# Lab notebook: a nanobody against a Y3-like glycan-binding protein domain

The target is the glycan-binding protein Y3-like domain-containing protein from the fungus *Monilinia vaccinii-corymbosi*, possibly one domain of a longer chain. The binder is a nanobody of 117 residues. Every structure and every outcome here is computed by a prediction model; no assay has measured any of them.

Target sequence: MKLFNLSIFTVLSLTSSTAHADCFTTGYVGVPSLAYNQIEKICGEDLAGNLAINLSKGKCLPLQSFHYDFTIYNLKKGQNSLSVGDCVAYMKKQIACSRGGDTSYSNIGWRFVADPNAGDCLH

Starting binder sequence: QVQLQESGGGLVQAGGSLRLSCKASGITSSIRRMTWYRQAPGKERELVALIREWGSTKTVDSVKGRFTISRDNVQNTVYLEMNNLKPEDTAVYYCNAKVHGSGAQYWGQGTQVTVSS

Folding the sequences together gives this model.
């Protein structure tokens, strides 16, 4: 899909093209590479799967001097299922924001939040 | 902005129980964490328990096993159930909310808990 202006054959940029993220403009500055290394495991073990109406799931990832909170919210008016692949793809968009992001995607009925904060998971 | 209102404090004899409530209003979808703090006369304010938006909780060791924090997702209300109360639990209890993507936090006005021996 898409790709006409690629440098020729692709791509270094890619498609960043992808669905947007609503980045936080304030708050702690995270380190995306540290979160990227863990997000597939977190999605597979903690976040993906079925979720009933009005519920959310989350995971705190402790890093050396700070942490990320990852949260998903079911926006459908019934049960919704999130694949591991979609969890990773959409959460990576939030992680790519330097201060994290918080984006609702009405077409799939999910809200994804990646939110770096100072201190450990108790803070 | 978020507004918080505590309730449920009062006078109780040692060994008794109380349930505190903290109702949040305003832009409550932005809340990432709610926390109970307490402050006894002449002492610094201290954290008691917290709950994150997905339900994960923590309590400090001095009240672990006696106090439980919980939340009603529909009512935007956080509770602190306090059991086996002791005179040293006497304090003003404050509800606190922190929001996503911000260093901002919000406080209630506090509710007094007094435990008599």
């Amino acid at each position: 899909m898409k790709l006409f202006n690629l440098s020729i054959f692709t791509v270094l940029s890619l498609t960043s093209s992808t669905a947007h993220a609503d980045c936080f403009t304030t708050g702690y500055v995270g380190v995306p590479s540290l979160a990227y290394n863990q997000i597939e495991k977190i999605c597979g073990e903690d976040l993906a799967g079925n979720l009933a109406i009005n519920l959310s799931k989350g995971k705190c990832l402790p890093l050396q001097s700070f942490h990320y909170d990852f949260t998903i919210y079911n926006l459908k008016k019934g049960q919704n299922s999130l694949s591991v692949g979609d969890c990773v793809a959409y959460m990576k968009k939030q992680i790519a924001c330097s201060r994290g992001g918080d984006t609702s995607y009405s077409n799939i009925g999910w809200r994804f939040v990646a939110d770096p904060n100072a201190g450990d998971c108790l803070h | 902005q978020v507004q918080l209102q505590e309730s449920g404090g009062g006078l109780v004899q040692a060994g008794g129980s109380l349930r505190l409530s903290c109702k949040a209003s305003g832009i409550t979808s932005s809340i990432r964490r709610m926390t109970w703090y307490r402050q006894a006369p002449g002492k610094e304010r201290e954290l008691v328990a917290l709950i994150r938006e997905w339900g994960s909780t923590k309590t400090v060791d001095s009240v672990k096993g006696r106090f439980t924090i919980s939340r009603d997702n529909v009512q935007n209300t956080v509770y602190l159930e306090m059991n086996n109360l002791k005179p040293e639990d006497t304090a003003v209890y404050y509800c606190n909310a922190k929001v996503h993507g911000s260093g901002a936090q919000y406080w209630g006005q506090g509710t007094q808990v007094t435990v008599s021996s």

Both chains are numbered sequentially from their first residue.

The site is a patch of strands edged by loops. The strands offer K57, G58, K59, D69, T71, Y73, R111, V113 and D115; the loops bring F24 and T26 on one side and C121, L122 and H123 on another. It mixes acids, bases, aromatic rings and exposed backbone.

The starting binder is the first reference. In CDR1, the backbone of S29 hydrogen-bonds target R111, and the side chain of R33 bonds the backbone of target L122 and H123. In CDR2, R52 forms a salt bridge with target D69, E53 meets target T71 and Y73, W54 lies over target K57 to K59, and K58 rests on target L122. In CDR3, H100 sits against target F24 and V113 and bonds D115, while the backbone of G101 bonds target T26 and D115.

## 1. E53D/G101R

The candidate shortens the acid at CDR2 position 53 and places a large, positively charged side chain at CDR3 position 101. It is inferior by the score, and the reference stays. D53 still hydrogen-bonds target T71 and Y73, but its packing on T71 is gone. R101 packs on target F24, while the backbone bonds G101 makes to target T26 and D115 disappear. R52 also loses its bond to the backbone of target C121. Possibly the new arginine contact does not repay those lost bonds, though the pair cannot be separated.

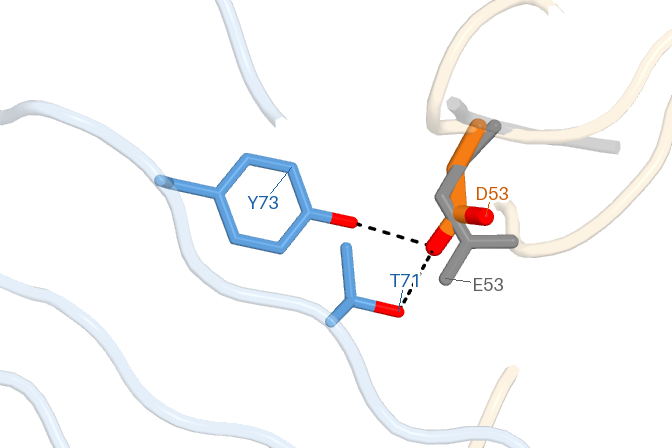
Close-up of E53D near target residues T71 and Y73, with the old side chain in gray, the new one in orange and the target's residues in blue. Dashes in these pictures mark polar contacts in a single prediction; the text counts only contacts that most of the models share.

## 2. R52D/G101N

Here CDR2 position 52 changes from a base to an acid, and G101 becomes asparagine. The candidate is far inferior by the score; the reference is unchanged. In the reference, R52 pairs with target D69 and bonds the backbone of target C121. The model settles on no reliable placement for the candidate, so its new contacts cannot be read. A likely factor is charge: an aspartate at 52 would face target D69 with the same negative sign.

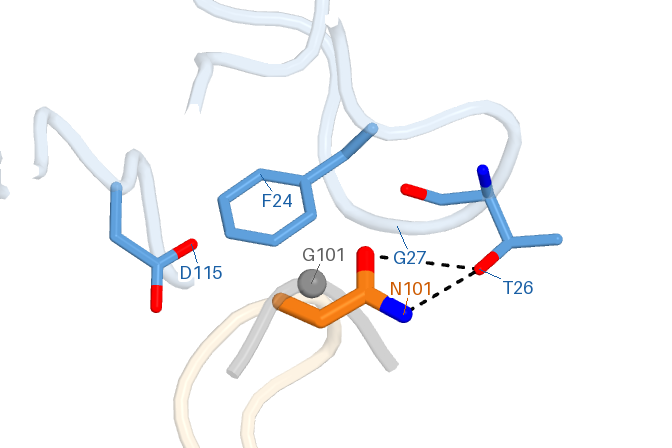
Close-up of G101N, with target residues F24, T26, G27 and D115.

## 3. R33P/G101Y

Proline replaces the arginine at CDR1 position 33, and tyrosine replaces G101. Predicted binding is badly impaired, and the reference carries on. R33 bonds the backbone of target L122 and H123 and packs on H123; P33 holds no lasting contact with the target. Y101 keeps the backbone bond to target T26 but not the one to D115. E53 and H100 also lose packing, on target T71 and V113 respectively. Proline's small, uncharged side chain probably cannot replace what arginine does here, but the share owed to Y101 is unknown.

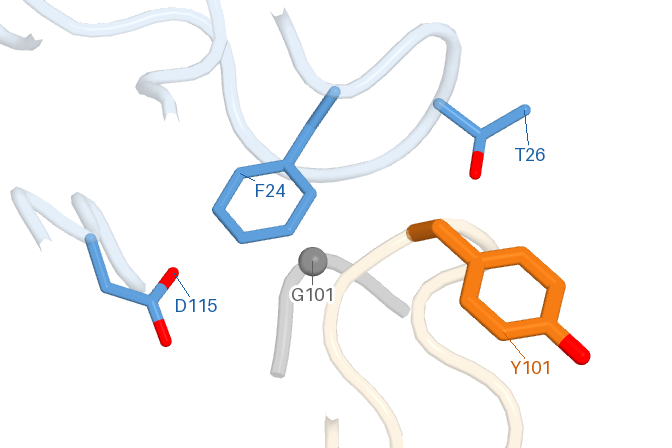
Close-up of G101Y, with target residues F24, T26 and D115.

## 4. S29D/R32Y

Both substitutions fall in CDR1: an acid at 29 and an aromatic ring at 32. This candidate is predicted to impair binding, so the reference is kept. The backbone bond from position 29 to target R111 is lost, and D29 makes only slight contact there. Y32 does gain hydrogen bonds to target D69 and N117, where R32 has only light contacts. Elsewhere, E53 loses its contacts with target T71, and W54 loses packing on target K59. The gains at 32 perhaps fail to cover losses spread across the interface.

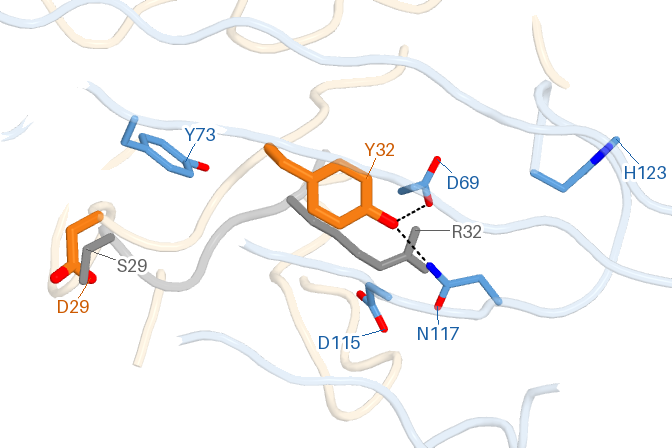
Close-up of R32Y and S29D, with target residues D69, Y73, D115, N117 and H123.

## 5. R52Y/G101P

Position 52 receives a neutral aromatic residue, and position 101 a proline. By the score the candidate is far inferior, and the reference does not move. Again no dependable placement emerges, so the change has to be judged by what the reference has: a salt bridge from R52 to target D69, a bond to the backbone of C121, and the backbone bonds of G101. Tyrosine carries no positive charge to pair with target D69, which may be part of the problem.

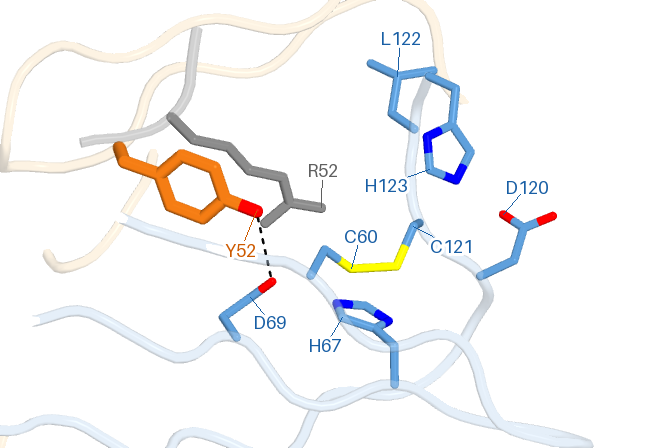
Close-up of R52Y, with target residues C60, H67, D69, D120, C121, L122 and H123.

## 6. S29N/G101D

The serine at 29 becomes asparagine, and G101 becomes aspartate. The score barely separates this candidate from the reference, which remains in place. N29 keeps the backbone bond to target R111. D101 gives up the glycine's backbone bonds to target T26 and D115, but its side chain bonds T26 and the backbone of T25 and T26, and it packs on F24. The neighboring S102 adds a backbone bond to T26. New polar contacts may roughly balance the lost ones.

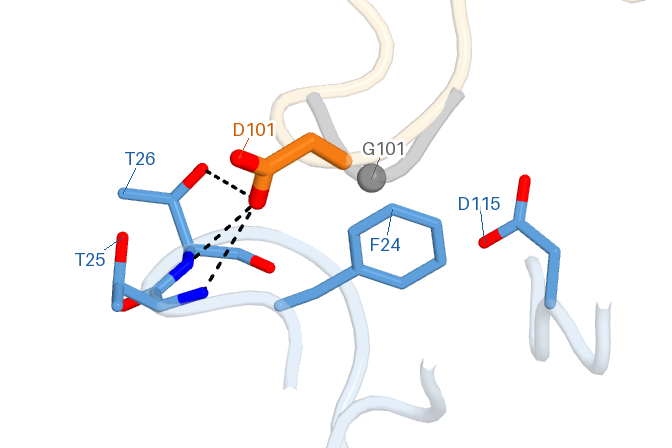
Close-up of G101D, with target residues F24, T25, T26 and D115.

## 7. H100V/G101R

Two neighbors in CDR3 change: H100 to a small, oily valine and G101 to arginine. The candidate is predicted to impair binding severely, and the reference holds. H100 packs on target F24 and V113 and hydrogen-bonds D115; V100 only brushes F24 and D115. R101 packs on F24 but loses the glycine's backbone bonds. S29 also loses its bond to target R111, and E53 its contacts with T71, despite new contacts from K98 to target H123. Valine has neither a ring nor a polar side chain, which plausibly accounts for some of the loss.

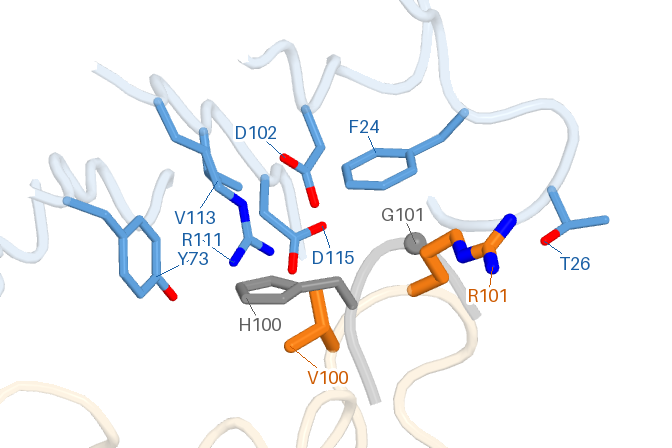
Close-up of H100V and G101R, with target residues F24, T26, Y73, D102, R111, V113 and D115.

## 8. R52N/G101S

Asparagine stands in for R52, and serine for G101. The result is far inferior by the score, leaving the reference as it is. The whole binder shifts on the target. N52 makes no lasting contact, so the salt bridge to target D69 and the bond to the backbone of C121 both go. S101 does well locally, bonding target T26 through its side chain and packing on F24. Asparagine is polar but shorter and uncharged, so it likely cannot do arginine's work beside D69.

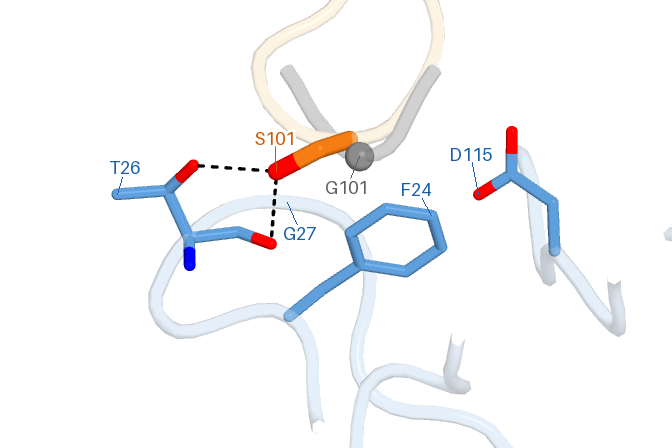
Close-up of G101S, with target residues F24, T26, G27 and D115.

## 9. R33F/G101R

Phenylalanine replaces R33, and arginine replaces G101. The candidate is inferior by the score, and the reference stands. F33 still packs on target H123 but loses the hydrogen bonds to the backbone of L122 and H123. R101 packs on target F24 and keeps the backbone bond to D115, though not the one to T26. An oily ring can cover H123 but cannot hydrogen-bond the exposed backbone, which may explain part of the drop.

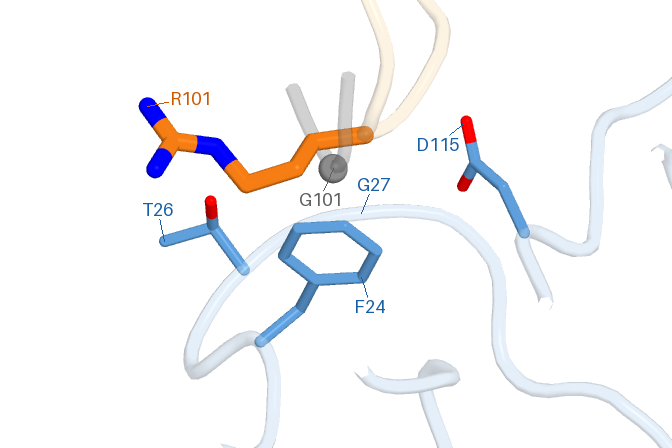
Close-up of G101R, with target residues F24, T26, G27 and D115.

## 10. S30G/G103R

The serine at CDR1 position 30 becomes glycine, and the glycine at CDR3 position 103 becomes arginine. This candidate is superior by the score and becomes the new reference, carrying both substitutions. Neither original residue has a lasting target contact, and G30 gains none. R103 packs on target G27, although it lies close to target R99, which has the same positive charge. H100 also picks up packing on target D115. The longer side chain at 103 may help by adding contact, but the pair is untested separately and the contacts explain the gain only in part.

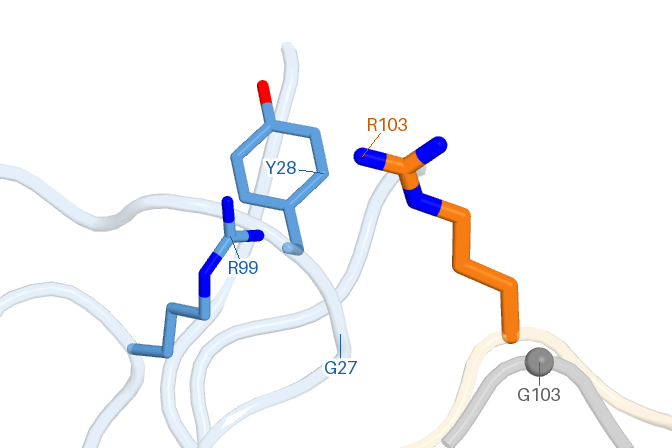
Close-up of G103R, with target residues G27, Y28 and R99.

## 11. W54H/H100K

Histidine replaces the tryptophan in CDR2, and lysine replaces the histidine in CDR3. Predicted binding falls sharply, and the reference from trial 10 is retained. In that reference, W54 covers target K57, G58, K59 and T71, while H100 packs on F24, V113 and D115 and bonds D115. The candidate has no trustworthy placement, so the fate of these contacts is unclear. Histidine's smaller ring would probably cover less of the strand surface than tryptophan's.

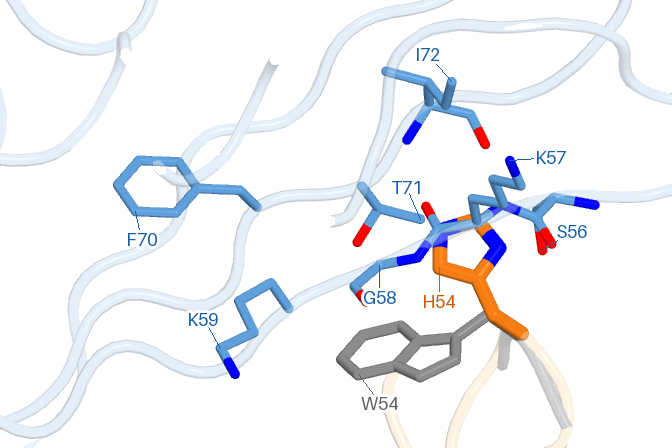
Close-up of W54H, the variant laid onto the earlier design's pose, with target residues S56, K57, G58, K59, F70, T71 and I72.

## 12. R52N/W54N

Both CDR2 residues become asparagine. The candidate is far inferior by the score; the reference is not replaced. R52 loses its bond to the backbone of target C121, and N52 finds nothing lasting in its place. W54's broad packing on target K57, G58, K59 and T71 shrinks to light touches on S56, K57 and G58. A small polar side chain likely cannot cover the surface that the large aromatic one does, but the two losses cannot be told apart.

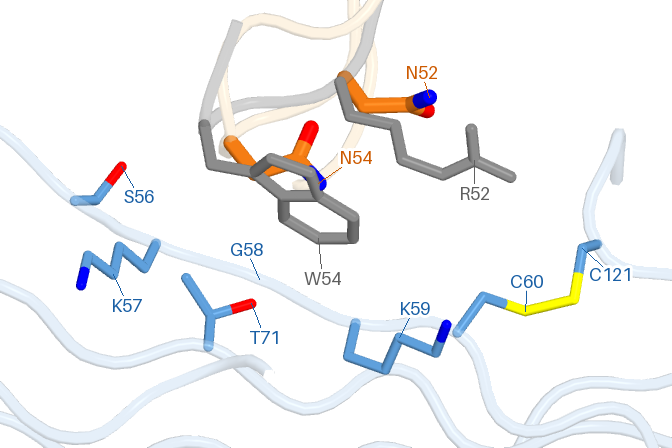
Close-up of W54N and R52N, with target residues S56, K57, G58, K59, C60, T71 and C121.

## 13. E53P/K98G

Proline replaces the acid at CDR2 position 53, and glycine replaces the lysine at CDR3 position 98. The candidate is predicted to improve binding and becomes the reference, now carrying S30G, G103R, E53P and K98G. Locally, contacts are lost: E53's bond to target Y73 and its packing on T71 and Y73 give way to slight touches, and K98's packing on H123 vanishes. R33 also loses its salt bridge with target D69 and its bonds to the backbone of C121 and H123. In exchange, R52 packs on C60 and D69 and forms a salt bridge with D69. That charge pairing may offset the losses, but the contacts do not fully explain the gain.

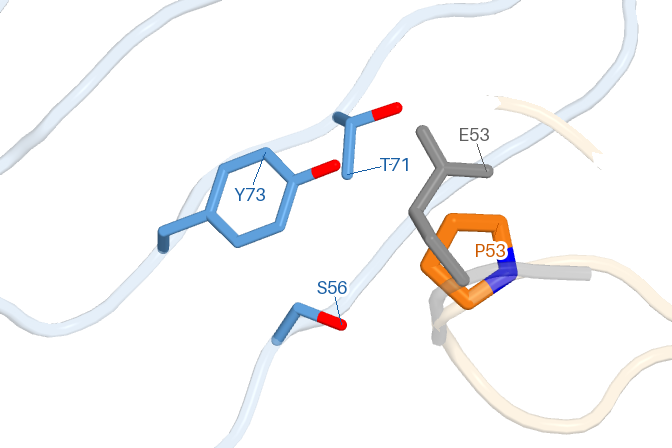
Close-up of E53P, with target residues S56, T71 and Y73.

## 14. L50Q/K58I

In CDR2, an oily leucine becomes polar glutamine, and a charged lysine becomes oily isoleucine. The candidate is inferior by the score, so the reference stays. L50 packs on target L122; Q50 instead bonds the backbone of L122. I58 packs on L122 just as K58 does. Farther off, R32 loses its bond to target N117, and R52 its packing on C60 and D69. Trading an oily contact for a polar one against a leucine may cost something at position 50.

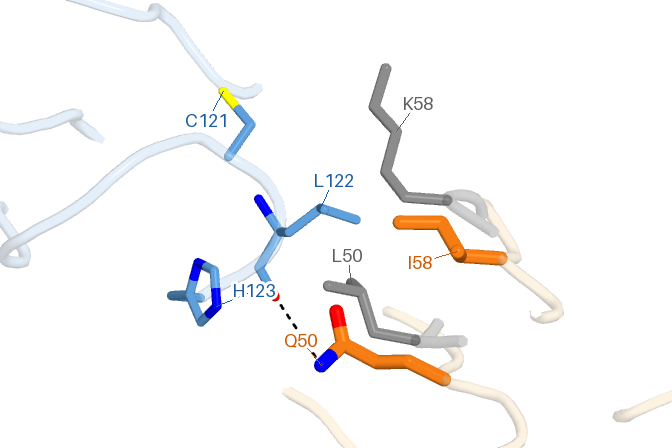
Close-up of L50Q and K58I, with target residues C121, L122 and H123.

## 15. S29A/G101P

Alanine replaces S29, and proline replaces G101. This candidate is far inferior by the score, and the reference is untouched. The backbone bond from position 29 to target R111 disappears. So do both backbone bonds from position 101, leaving P101 only grazing target F24, T25 and T26. R33 gains a salt bridge with target D69, but R32 loses its own, along with its contacts to N117. Proline is far more rigid than glycine, so it may not suit a position that bonds through its backbone.

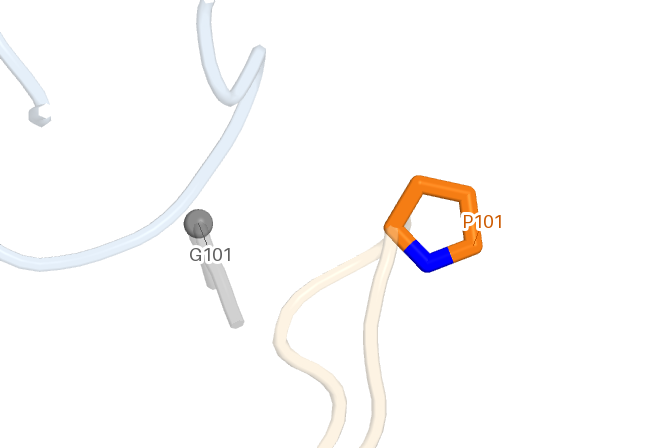
Close-up of G101P, the old binder laid onto the new pose, with no target residue close enough to be drawn.

## 16. G30A/S102P

The glycine introduced at position 30 becomes alanine, and S102 in CDR3 becomes proline. The candidate is predicted to impair binding greatly; the reference continues. Neither original residue does more than touch the target lightly, yet the binder shifts as a whole. S29 loses its bond to target R111, and R32 swaps its salt bridge with D69 for one with D115. The direct contacts at 30 and 102 are too slight to explain so large a drop; a rigid proline disturbing CDR3 is one possibility.

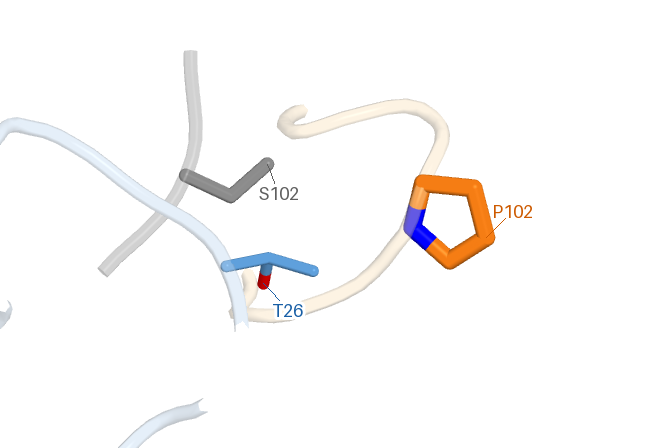
Close-up of S102P, the old binder laid onto the new pose, with target residue T26.

## 17. H100K/R103K

Lysine replaces both H100 and R103 in CDR3. The candidate is far inferior by the score, and the reference remains the one from trial 13. K100 forms a salt bridge with target D115, packs on F24 and bonds the backbone of R99, but loses H100's packing on V113 and its bond to Y73. K103 has no lasting contact, where R103 lightly touches target G27. S29 loses its bond to R111, and R32 its salt bridge with D69. Lysine supplies charge but no ring, so the new salt bridge perhaps does not compensate.

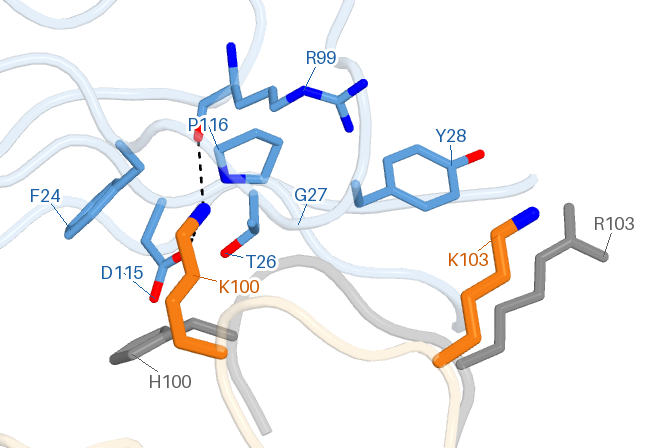
Close-up of H100K and R103K, the old binder laid onto the new pose, with target residues F24, T26, G27, Y28, R99, D115 and P116.

## The final design

The best design overall is the candidate from trial 13. It differs from the starting binder by S30G, E53P, K98G and G103R, and is far superior to it by the score.

Final binder sequence: QVQLQESGGGLVQAGGSLRLSCKASGITSGIRRMTWYRQAPGKERELVALIRPWGSTKTVDSVKGRFTISRDNVQNTVYLEMNNLKPEDTAVYYCNAGVHGSRAQYWGQGTQVTVSS

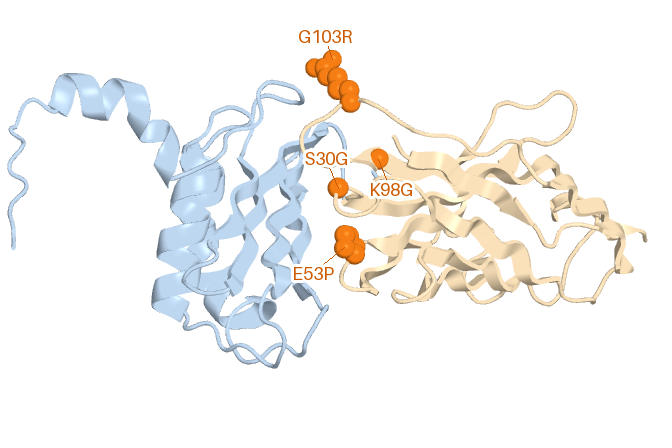
The whole final complex, with the target in pale blue, the binder in pale orange and the side chains that differ from the start as orange spheres.

## What this target wants from a binder

The predictions favor arginine at binder position 52. In the final model it forms a salt bridge with target D69, packs on C60 and bonds the backbone of C121 and H123. Aspartate, tyrosine and asparagine there all come with large losses, though always beside a second substitution. R32 also pairs with target D69 in the final model, and its one replacement, tyrosine, belongs to an inferior pair.

They also favor a broad aromatic residue at 54, over target K57 to K59 and T71, and histidine at 100, which combines a ring for F24 and V113 with polar contact to D115. Histidine or asparagine at 54, and valine or lysine at 100, appear only in far inferior candidates. At position 50, an oily side chain facing target L122 looks preferable to a polar one, with the same caution about pairing.

Glycine at 101 is worth keeping for its backbone bonds to target T26 and D115. Arginine, asparagine, tyrosine, proline and serine there all belong to inferior candidates; aspartate, paired with S29N, roughly holds level. At 29, what matters is apparently the backbone bond to target R111, which asparagine preserves and aspartate and alanine do not.

Position 53 does not need its acid: proline is part of an improved pair, even with fewer direct contacts. Arginine at 103 likewise arrives in an improved pair. The things to avoid, as far as the predictions show, are losing the positive charge at 52, shrinking the aromatic surface at 54, and placing proline at 101 or 102.